# Fitting a minibinder to a short-chain dehydrogenase

A lone tryptophan marks one end of this site, where an exposed strand runs between helices. The target is a short-chain dehydrogenase from the Terrabacteria group, possibly a single domain of it, and the binder has 78 residues. All structures and changes in binding here are computed predictions, with no measurement to confirm them.

Target sequence: MQADTADDDSVRAMASTVVAELGGVDVLVNSAARPASLIPQRGLDELTDDDVRIELETKLLGYLRCARALAPSMVANGWGRIVNVSGLNARQSVSIPGSVRNIAVAAMSAALADELGPKGVNVSVVHPGMTVTRGTEELIASRAEAQGIDEATMRARAESGTRIGRLATAAEVADVIVFLCSPRSVAIAGDAIAAGGGARGVTHY

Starting binder: MNSNDLGFELVVEVLKKLKELGSTYRVVIAYFNPPGKSPKFVLFRDDDDDDDDDDDKVKIYKLDGDKLEEVKIEELEQ

This is the structural model for those sequences.
Amino acid sequence: MQADTADDDSVRAMASTVVAELGGVDVLVNSAARPASLIPQRGLDELTDDDVRIELETKLLGYLRCARALAPSMVANGWGRIVNVSGLNARQSVSIPGSVRNIAVAAMSAALADELGPKGVNVSVVHPGMTVTRGTEELIASRAEAQGIDEATMRARAESGTRIGRLATAAEVADVIVFLCSPRSVAIAGDAIAAGGGARGVTHY
Amino acid sequence: MNSNDLGFELVVEVLKKLKELGSTYRVVIAYFNPPGKSPKFVLFRDDDDDDDDDDDKVKIYKLDGDKLEEVKIEELEQ
């Protein structure tokens, strides 16, 4: 409870500073830094309430606090964009904490879009998949060791799971985000865009 | 995402593309560190109210708590 109050105070202080320095806000991009690889892989008898609470507190409530603090500026402008970066665990049943947090972001975003859309503020979601980053080699090595297979086989599995036949890059995901920040994205309202190079064998609506 | 922080690397790539496009939008990028740490904010503004071609007109700020610091994208990549 005290940590929640301090985080909200910090976000409100940020909003005041932004208005003072920029004259207002047009776009909010919420991006979480807690990677899925840090979410415990626990069976039902080992899963704790706190495994779930920590993911909701950090991602869902963190995004909510920022949207709550900055949306009034966008509404006053009559135009805005909120882009919430979630993840493909929202569309997969890979873990209770990871899947729950990412689908919760999508649900929150749809509700925000319903409220803010008529006021000129569009809210959308991006679901990246495994993406080429500085630590991708280390992640592949770690997963390969955990499964007892070589790294080349693990890499081939990761790449073959996408429709594009390789991992998308951070720059390619950023292209999607920047489009969603622009006026051209208005037809995507409250919806989520999967930006992981396509999930083979799965049809989504 | 993985432990090598797609959220932060993604922040850098978004800033590069906003700068490249000459966007006039005022952007806040919020990124959330591991639990128990306050969120960090990057503010982007292209101060494009004249015809100056100087790249120094793009203003990027890091906000950690109440301390505002103007930075360049290259400093964020460190």

The binder's first strand pairs with the target's V27 to A33, while its helix lies along the target's A170 to V178. Below, a letter with a number means a target residue, and binder residues are given by position. Each mutant is compared with the parent, the best design so far.

## The paired strand and its neighbours

Problem: What follows from V to S at position 28 and L to Q at position 43? The valine rests on V25, L28 and L70, the leucine on V18.

Solution: Predicted affinity falls. Serine keeps the backbone pairing but leaves L28 and L70, and glutamine shifts to L22. Polar side chains probably cover this greasy surface poorly.

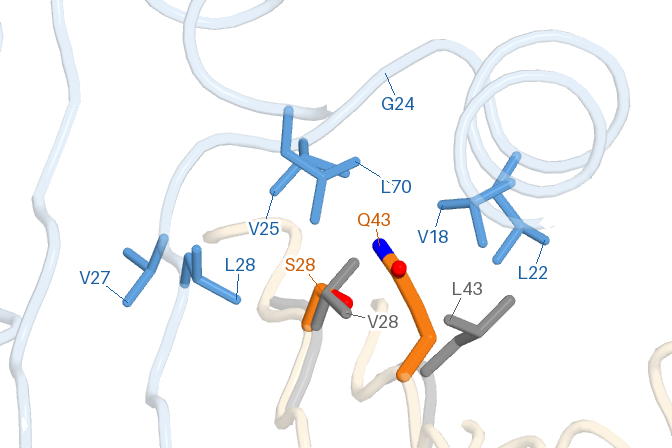
V to S at position 28 and L to Q at position 43 near V18, L28 and L70, with old side chains gray, new ones orange and target residues blue. Only one of the repeated predictions is pictured each time, with dashes for its possible hydrogen bonds; only those that persist from model to model count as bonds in the text.

Problem: Consider D to S at position 5, which grazes A33, and F to H at position 32, which lies against N30, A32, G62, Y63 and C66.

Solution: The pair is predicted to boost binding, and this mutant becomes the parent. Histidine retains most of the packing and hydrogen-bonds to N30, while serine brushes G135. A polar ring plausibly suits this partly polar pocket, though either swap could be responsible.

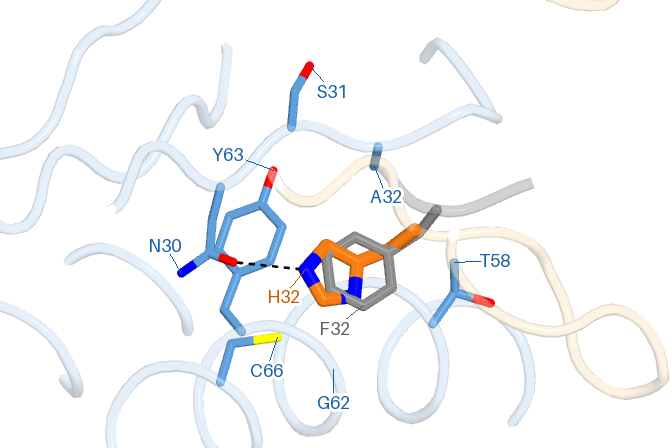
F to H at position 32, among N30, G62, Y63 and C66.

Problem: How do H to Y at position 32, P to K at position 39 and F to Y at position 41 fare? Histidine bonds to N30, proline skims D7 and S10, and phenylalanine covers V11 and M14.

Solution: Predicted affinity holds steady, so the parent stays. Position 32 loses its pocket and backbone pairing, and position 41 keeps only M14. Lysine may compensate by forming a salt bridge with D7 and reaching G62 and C66.

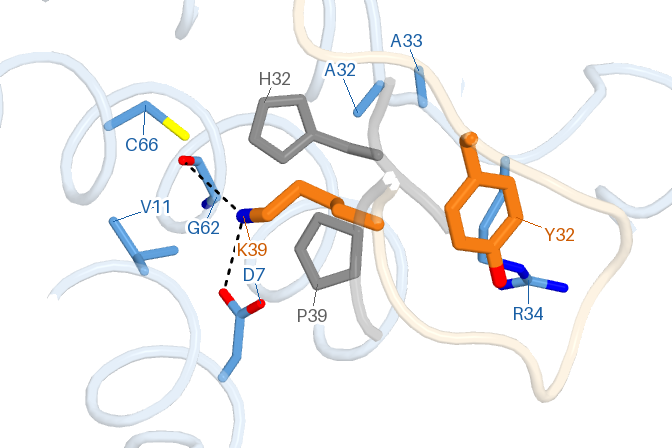
H to Y at position 32 and P to K at position 39, with D7, A32, G62 and C66.

Problem: Take S to P at position 5 and L to F at position 6, which respectively graze G135 and lean on T131.

Solution: Predicted binding is essentially unchanged. Proline still hardly meets G135, and phenylalanine adds T133, apparently too little to matter.

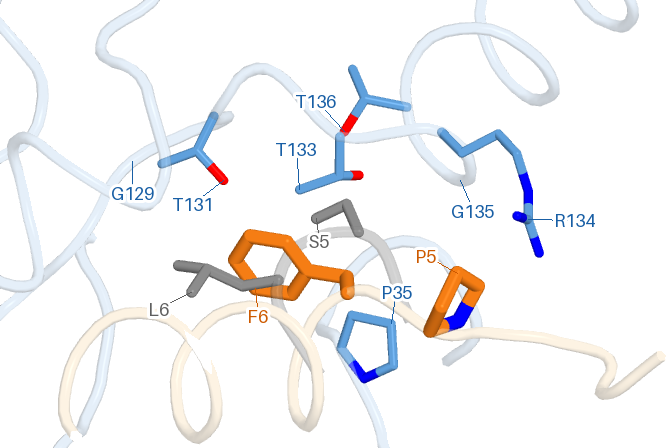
S to P at position 5 and L to F at position 6, beside T131, T133 and G135.

Problem: What about L to I at position 18, V to F at position 28 and S to T at position 38? Leucine touches V178, valine sits among V18, V25, L28 and L70, and serine skims D7 and S10.

Solution: Predicted affinity falls sharply. Phenylalanine trades V25 for M14, isoleucine nearly loses V178, and threonine finds no lasting partner. The ring may be too bulky here, but the other swaps could share the blame.

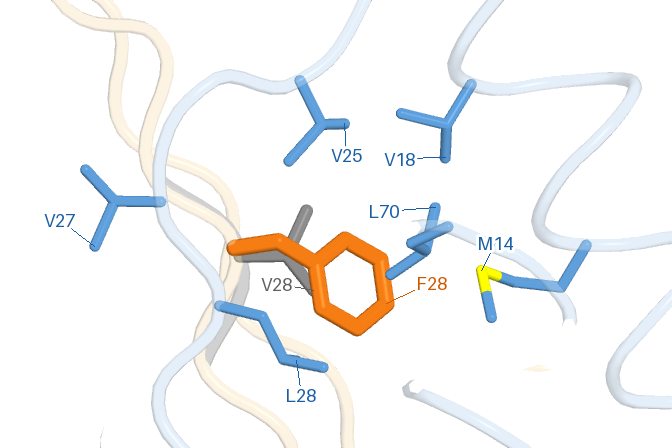
V to F at position 28, with M14, V18, V25, L28 and L70.

## The helix face and the outer contacts

Problem: Try L to W at position 10, P to T at position 39 and R to S at position 45. Leucine nestles among V85, V173, A174 and I177, proline brushes D7 and S10, and arginine lies on L22.

Solution: The pose shifts, yet predicted affinity stays level. Tryptophan reaches V29, S31 and I177, perhaps replacing the burial that leucine supplied. Threonine and serine contribute little contact.

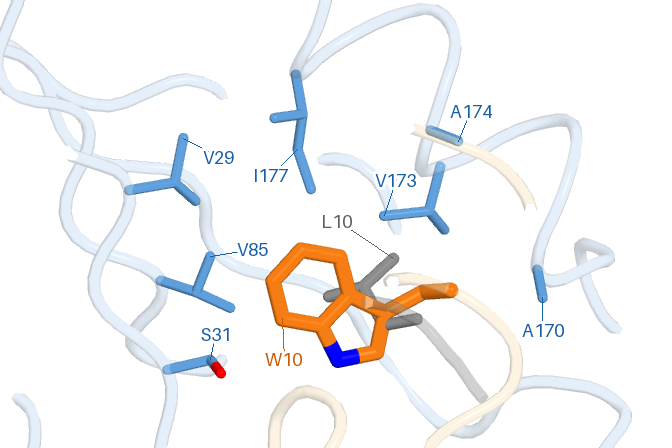
L to W at position 10, with V29, S31, V85 and I177.

Problem: Position 63 rests on M14 and T17, and position 68 on T17 and E21. What comes of L to M at position 63 with L to A at position 68?

Solution: No real change in binding is predicted. Methionine adds A13 while alanine gives up E21, so gain and loss may cancel.

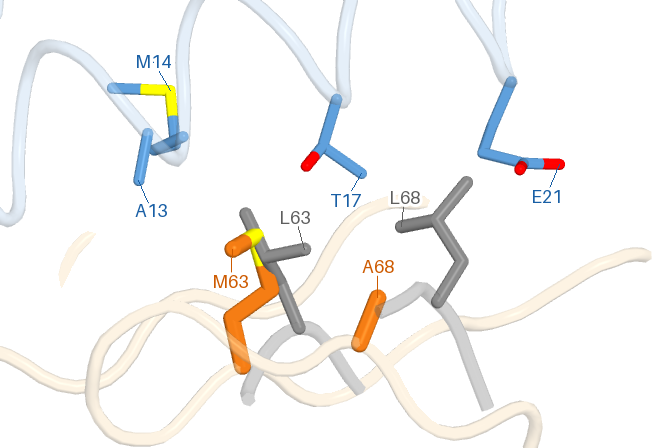
L to M at position 63 and L to A at position 68, by A13, M14, T17 and E21.

Problem: Suppose S to Y at position 3 joins S to G at position 38. The first serine grazes A33, R34 and P35, the second D7 and S10.

Solution: These swaps are predicted to diminish binding. Neither new residue holds onto the target, and packing on V11 and V18 is lost elsewhere. The faint original contacts do not readily explain this.

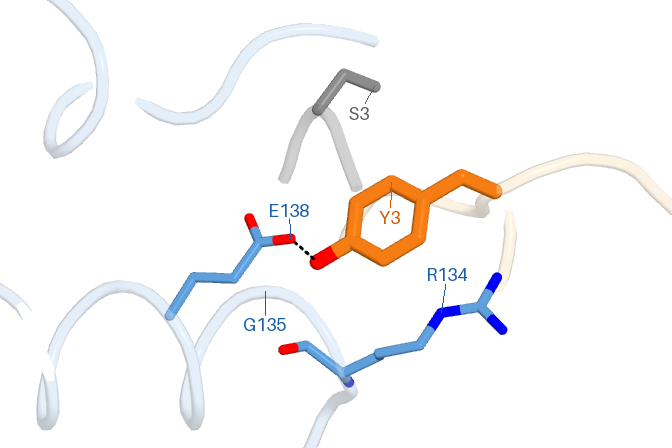
S to Y at position 3 near R134, G135 and E138, with the old binder laid onto the new pose.

Problem: Weigh L to I at position 10, V to Q at position 14 and L to Y at position 43. Position 10 contacts V85, V173, A174 and I177, position 14 shares the latter two, and position 43 covers V18 and L22.

Solution: A large fall in affinity is predicted. Isoleucine touches only A170, glutamine puts a polar group against A174 and I177, and tyrosine loses contact. Hydrophobic packing probably suffers on both sides of the paired strand.

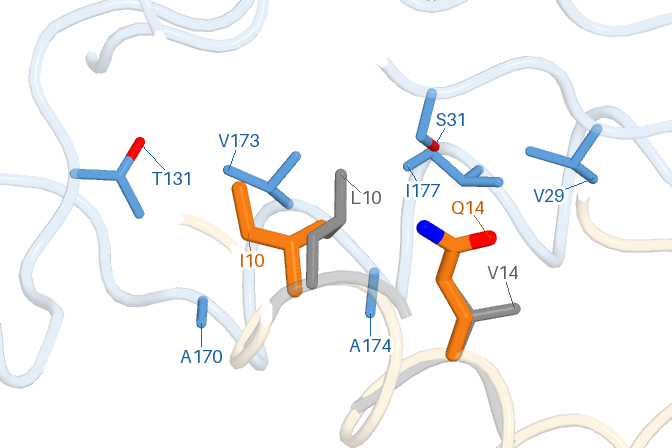
L to I at position 10 and V to Q at position 14, with A170, V173, A174 and I177.

Problem: What do L to I at position 18 and V to I at position 27 bring? The old residues meet V178 and V27, respectively.

Solution: Binding is predicted to diminish, although both contacts survive, leaving the cause unclear. Isoleucine at position 18 also featured in an earlier losing mutant, and its branching close to the backbone may suit the helix less well.

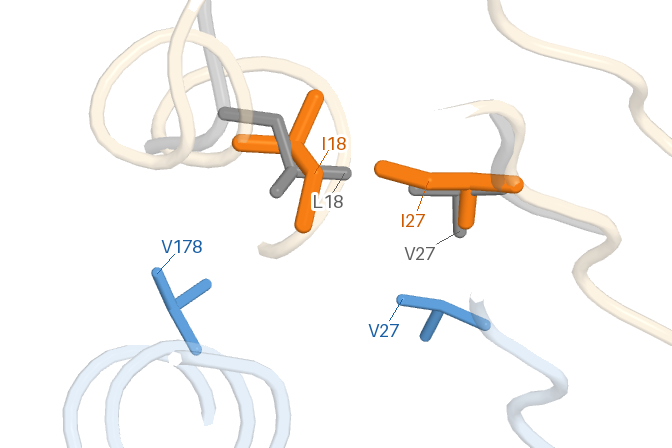
L to I at position 18 and V to I at position 27, facing V178 and V27.

Problem: Combine L to Y at position 6, K to F at position 17 and H to Q at position 32. Leucine touches T131, lysine forms a salt bridge with D175, and histidine bonds to N30. What results?

Solution: Predicted affinity barely moves. Glutamine preserves the N30 bond, suggesting that a ring is optional there. Tyrosine packs against V85, P128 and A170, and phenylalanine against V178 and S182, possibly offsetting the lost salt bridge.

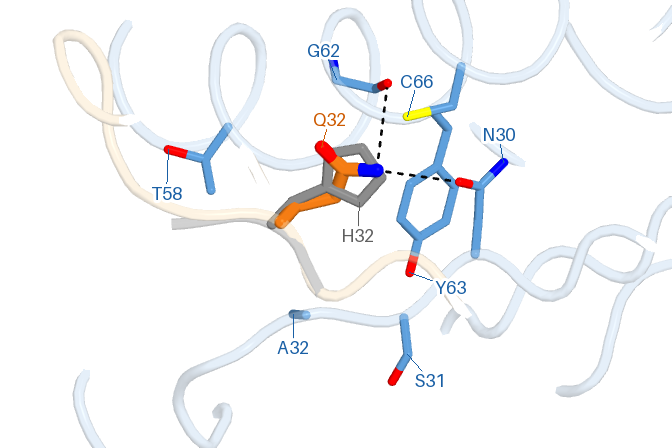
H to Q at position 32, with N30, T58, G62 and Y63.

## The strand entrance and the adjoining helix

Problem: Now take Y to L at position 25, R to K at position 26 and F to Y at position 44. Tyrosine lies on D26, V27, W79 and P183, arginine forms a salt bridge with D26, and phenylalanine has no stable partner.

Solution: Predicted affinity rises, making this the new parent. Leucine keeps all but P183. Lysine drops the salt bridge, keeps the strand pairing and bonds to the L22 backbone, while position 44 stays uninvolved. Smaller side chains may let the binder settle better, as new contacts with A36, C66 and V173 suggest, but no swap is isolated.

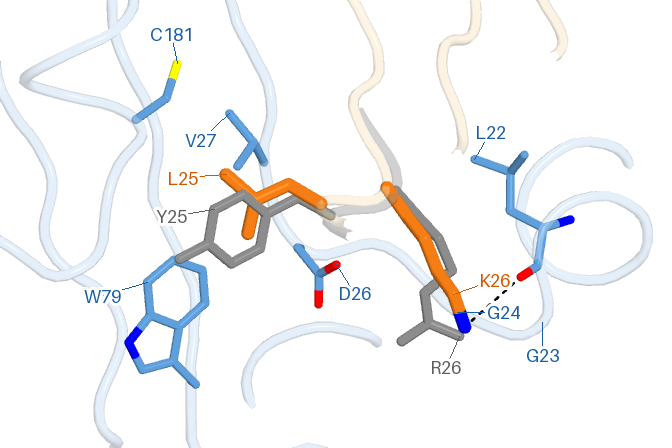
Y to L at position 25 and R to K at position 26, with L22, D26, V27 and W79.

Problem: How does the parent take K to E at position 17, I to V at position 29 and P to I at position 39? Lysine pairs with D175, isoleucine meets V29, and proline rests on V11.

Solution: The pose moves and predicted affinity falls. Glutamate places a negative charge beside D175, a likely source of repulsion. Valine retains V29, but position 39 lets go of V11.

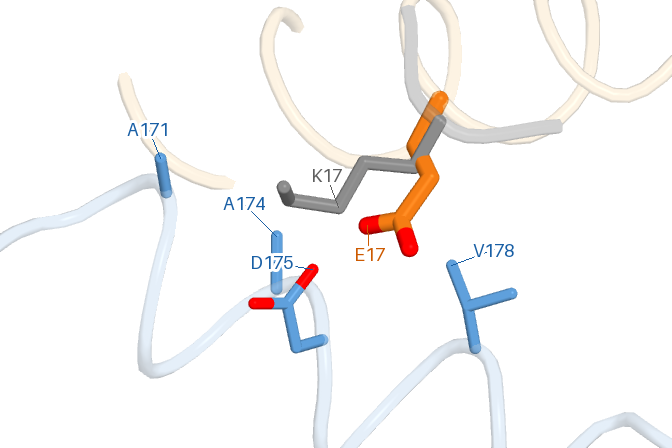
K to E at position 17, near A174, D175 and V178.

Problem: Consider V to I at position 14, which contacts A174 and I177, with Y to F at position 31, which contacts A32 and A33.

Solution: Binding is predicted to stay much the same. Isoleucine keeps both partners and phenylalanine keeps A33, so neither the extra carbon nor the missing hydroxyl seems important.

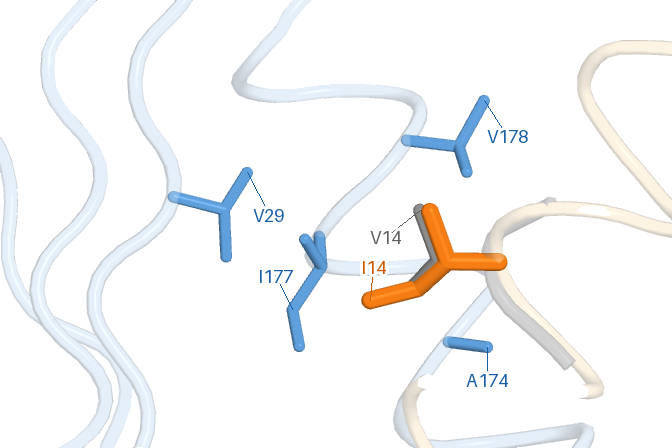
V to I at position 14, beside A174 and I177.

Problem: What if V to I at position 14 comes with N to D at position 33 and S to P at position 38? Valine touches A174 and I177, asparagine skims A33 and T58, and serine hydrogen-bonds to S10.

Solution: Again, predicted affinity is level. Positions 14 and 33 keep their partners, and proline packs against S10, suggesting that the hydrogen bond is dispensable.

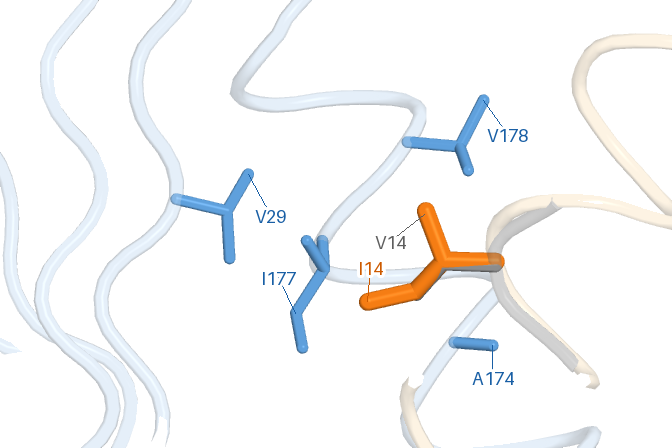
V to I at position 14, with V29, A174, I177 and V178.

Problem: Try E to Q at position 9, L to H at position 10 and I to P at position 29. Glutamate bonds to the R134 backbone, leucine fills the patch around V85 and I177, and isoleucine covers V29.

Solution: The mutant is predicted to diminish binding greatly, and its pose shifts. Glutamine loses the bond, histidine moves toward P128 and A170, and proline scarcely reaches V29. Poorer hydrophobic burial and a proline distorting the strand are both plausible causes.

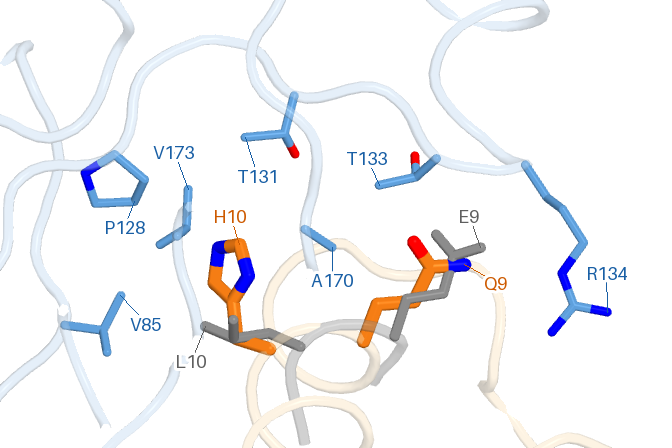
E to Q at position 9 and L to H at position 10, with V85, P128, R134 and A170.

Problem: What follows from L to M at position 25 and I to W at position 29? Leucine touches D26, V27 and W79, and isoleucine touches V29.

Solution: Predicted binding is about equal, so the parent stays. Methionine keeps V27 and reaches C181, while tryptophan adds I177 and a hydrogen bond to S31. Position 10 loses V85, however, so the ring may merely redistribute packing.

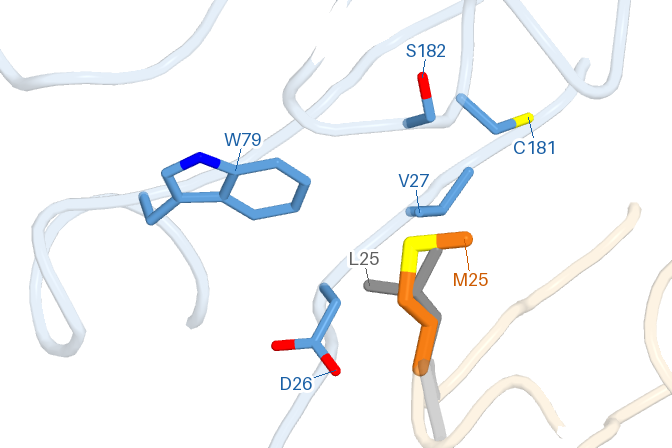
L to M at position 25, with D26, V27, W79 and C181.

## What the target wants

The best design carries D to S at position 5, Y to L at position 25, R to K at position 26, F to H at position 32 and F to Y at position 44. It is predicted to bind better than the start, with a confidently modelled interface.

Final binder: MNSNSLGFELVVEVLKKLKELGSTLKVVIAYHNPPGKSPKFVLYRDDDDDDDDDDDKVKIYKLDGDKLEEVKIEELEQ

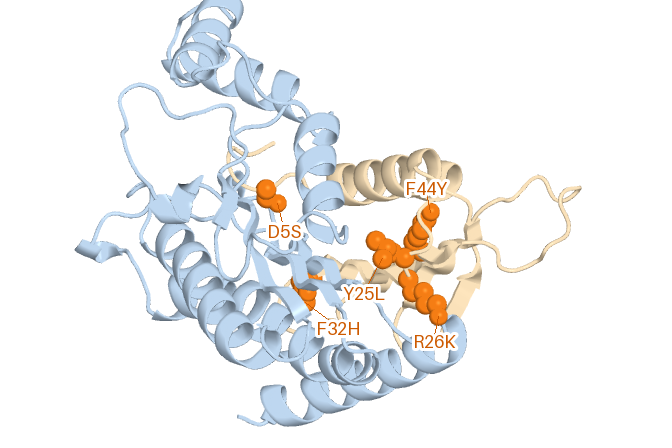
The final complex, target pale blue and binder pale orange, with side chains that differ from the start as orange spheres.

Since the swaps come in groups, lessons about single positions remain inferences. The predictions favor a strand at positions 26 to 32 that pairs with the target's backbone, flanked by hydrophobic packing. On one side, they favor valine at position 28 against L28 and L70, and leucine at position 43 on V18. On the other, they favor leucine at position 10 and valine or isoleucine at position 14 against I177, with leucine at position 18 on V178. Tryptophan is tolerated at position 10 or 29.

Position 32 suits histidine or glutamine bonding to N30, and position 17 suits lysine beside D175, though phenylalanine is tolerated. Leucine and lysine fit positions 25 and 26, near W79 and D26.

The predictions argue against serine or phenylalanine at position 28, proline within the paired strand, isoleucine at position 10 or 18, polar side chains on the hydrophobic patches, and a negative charge facing D175.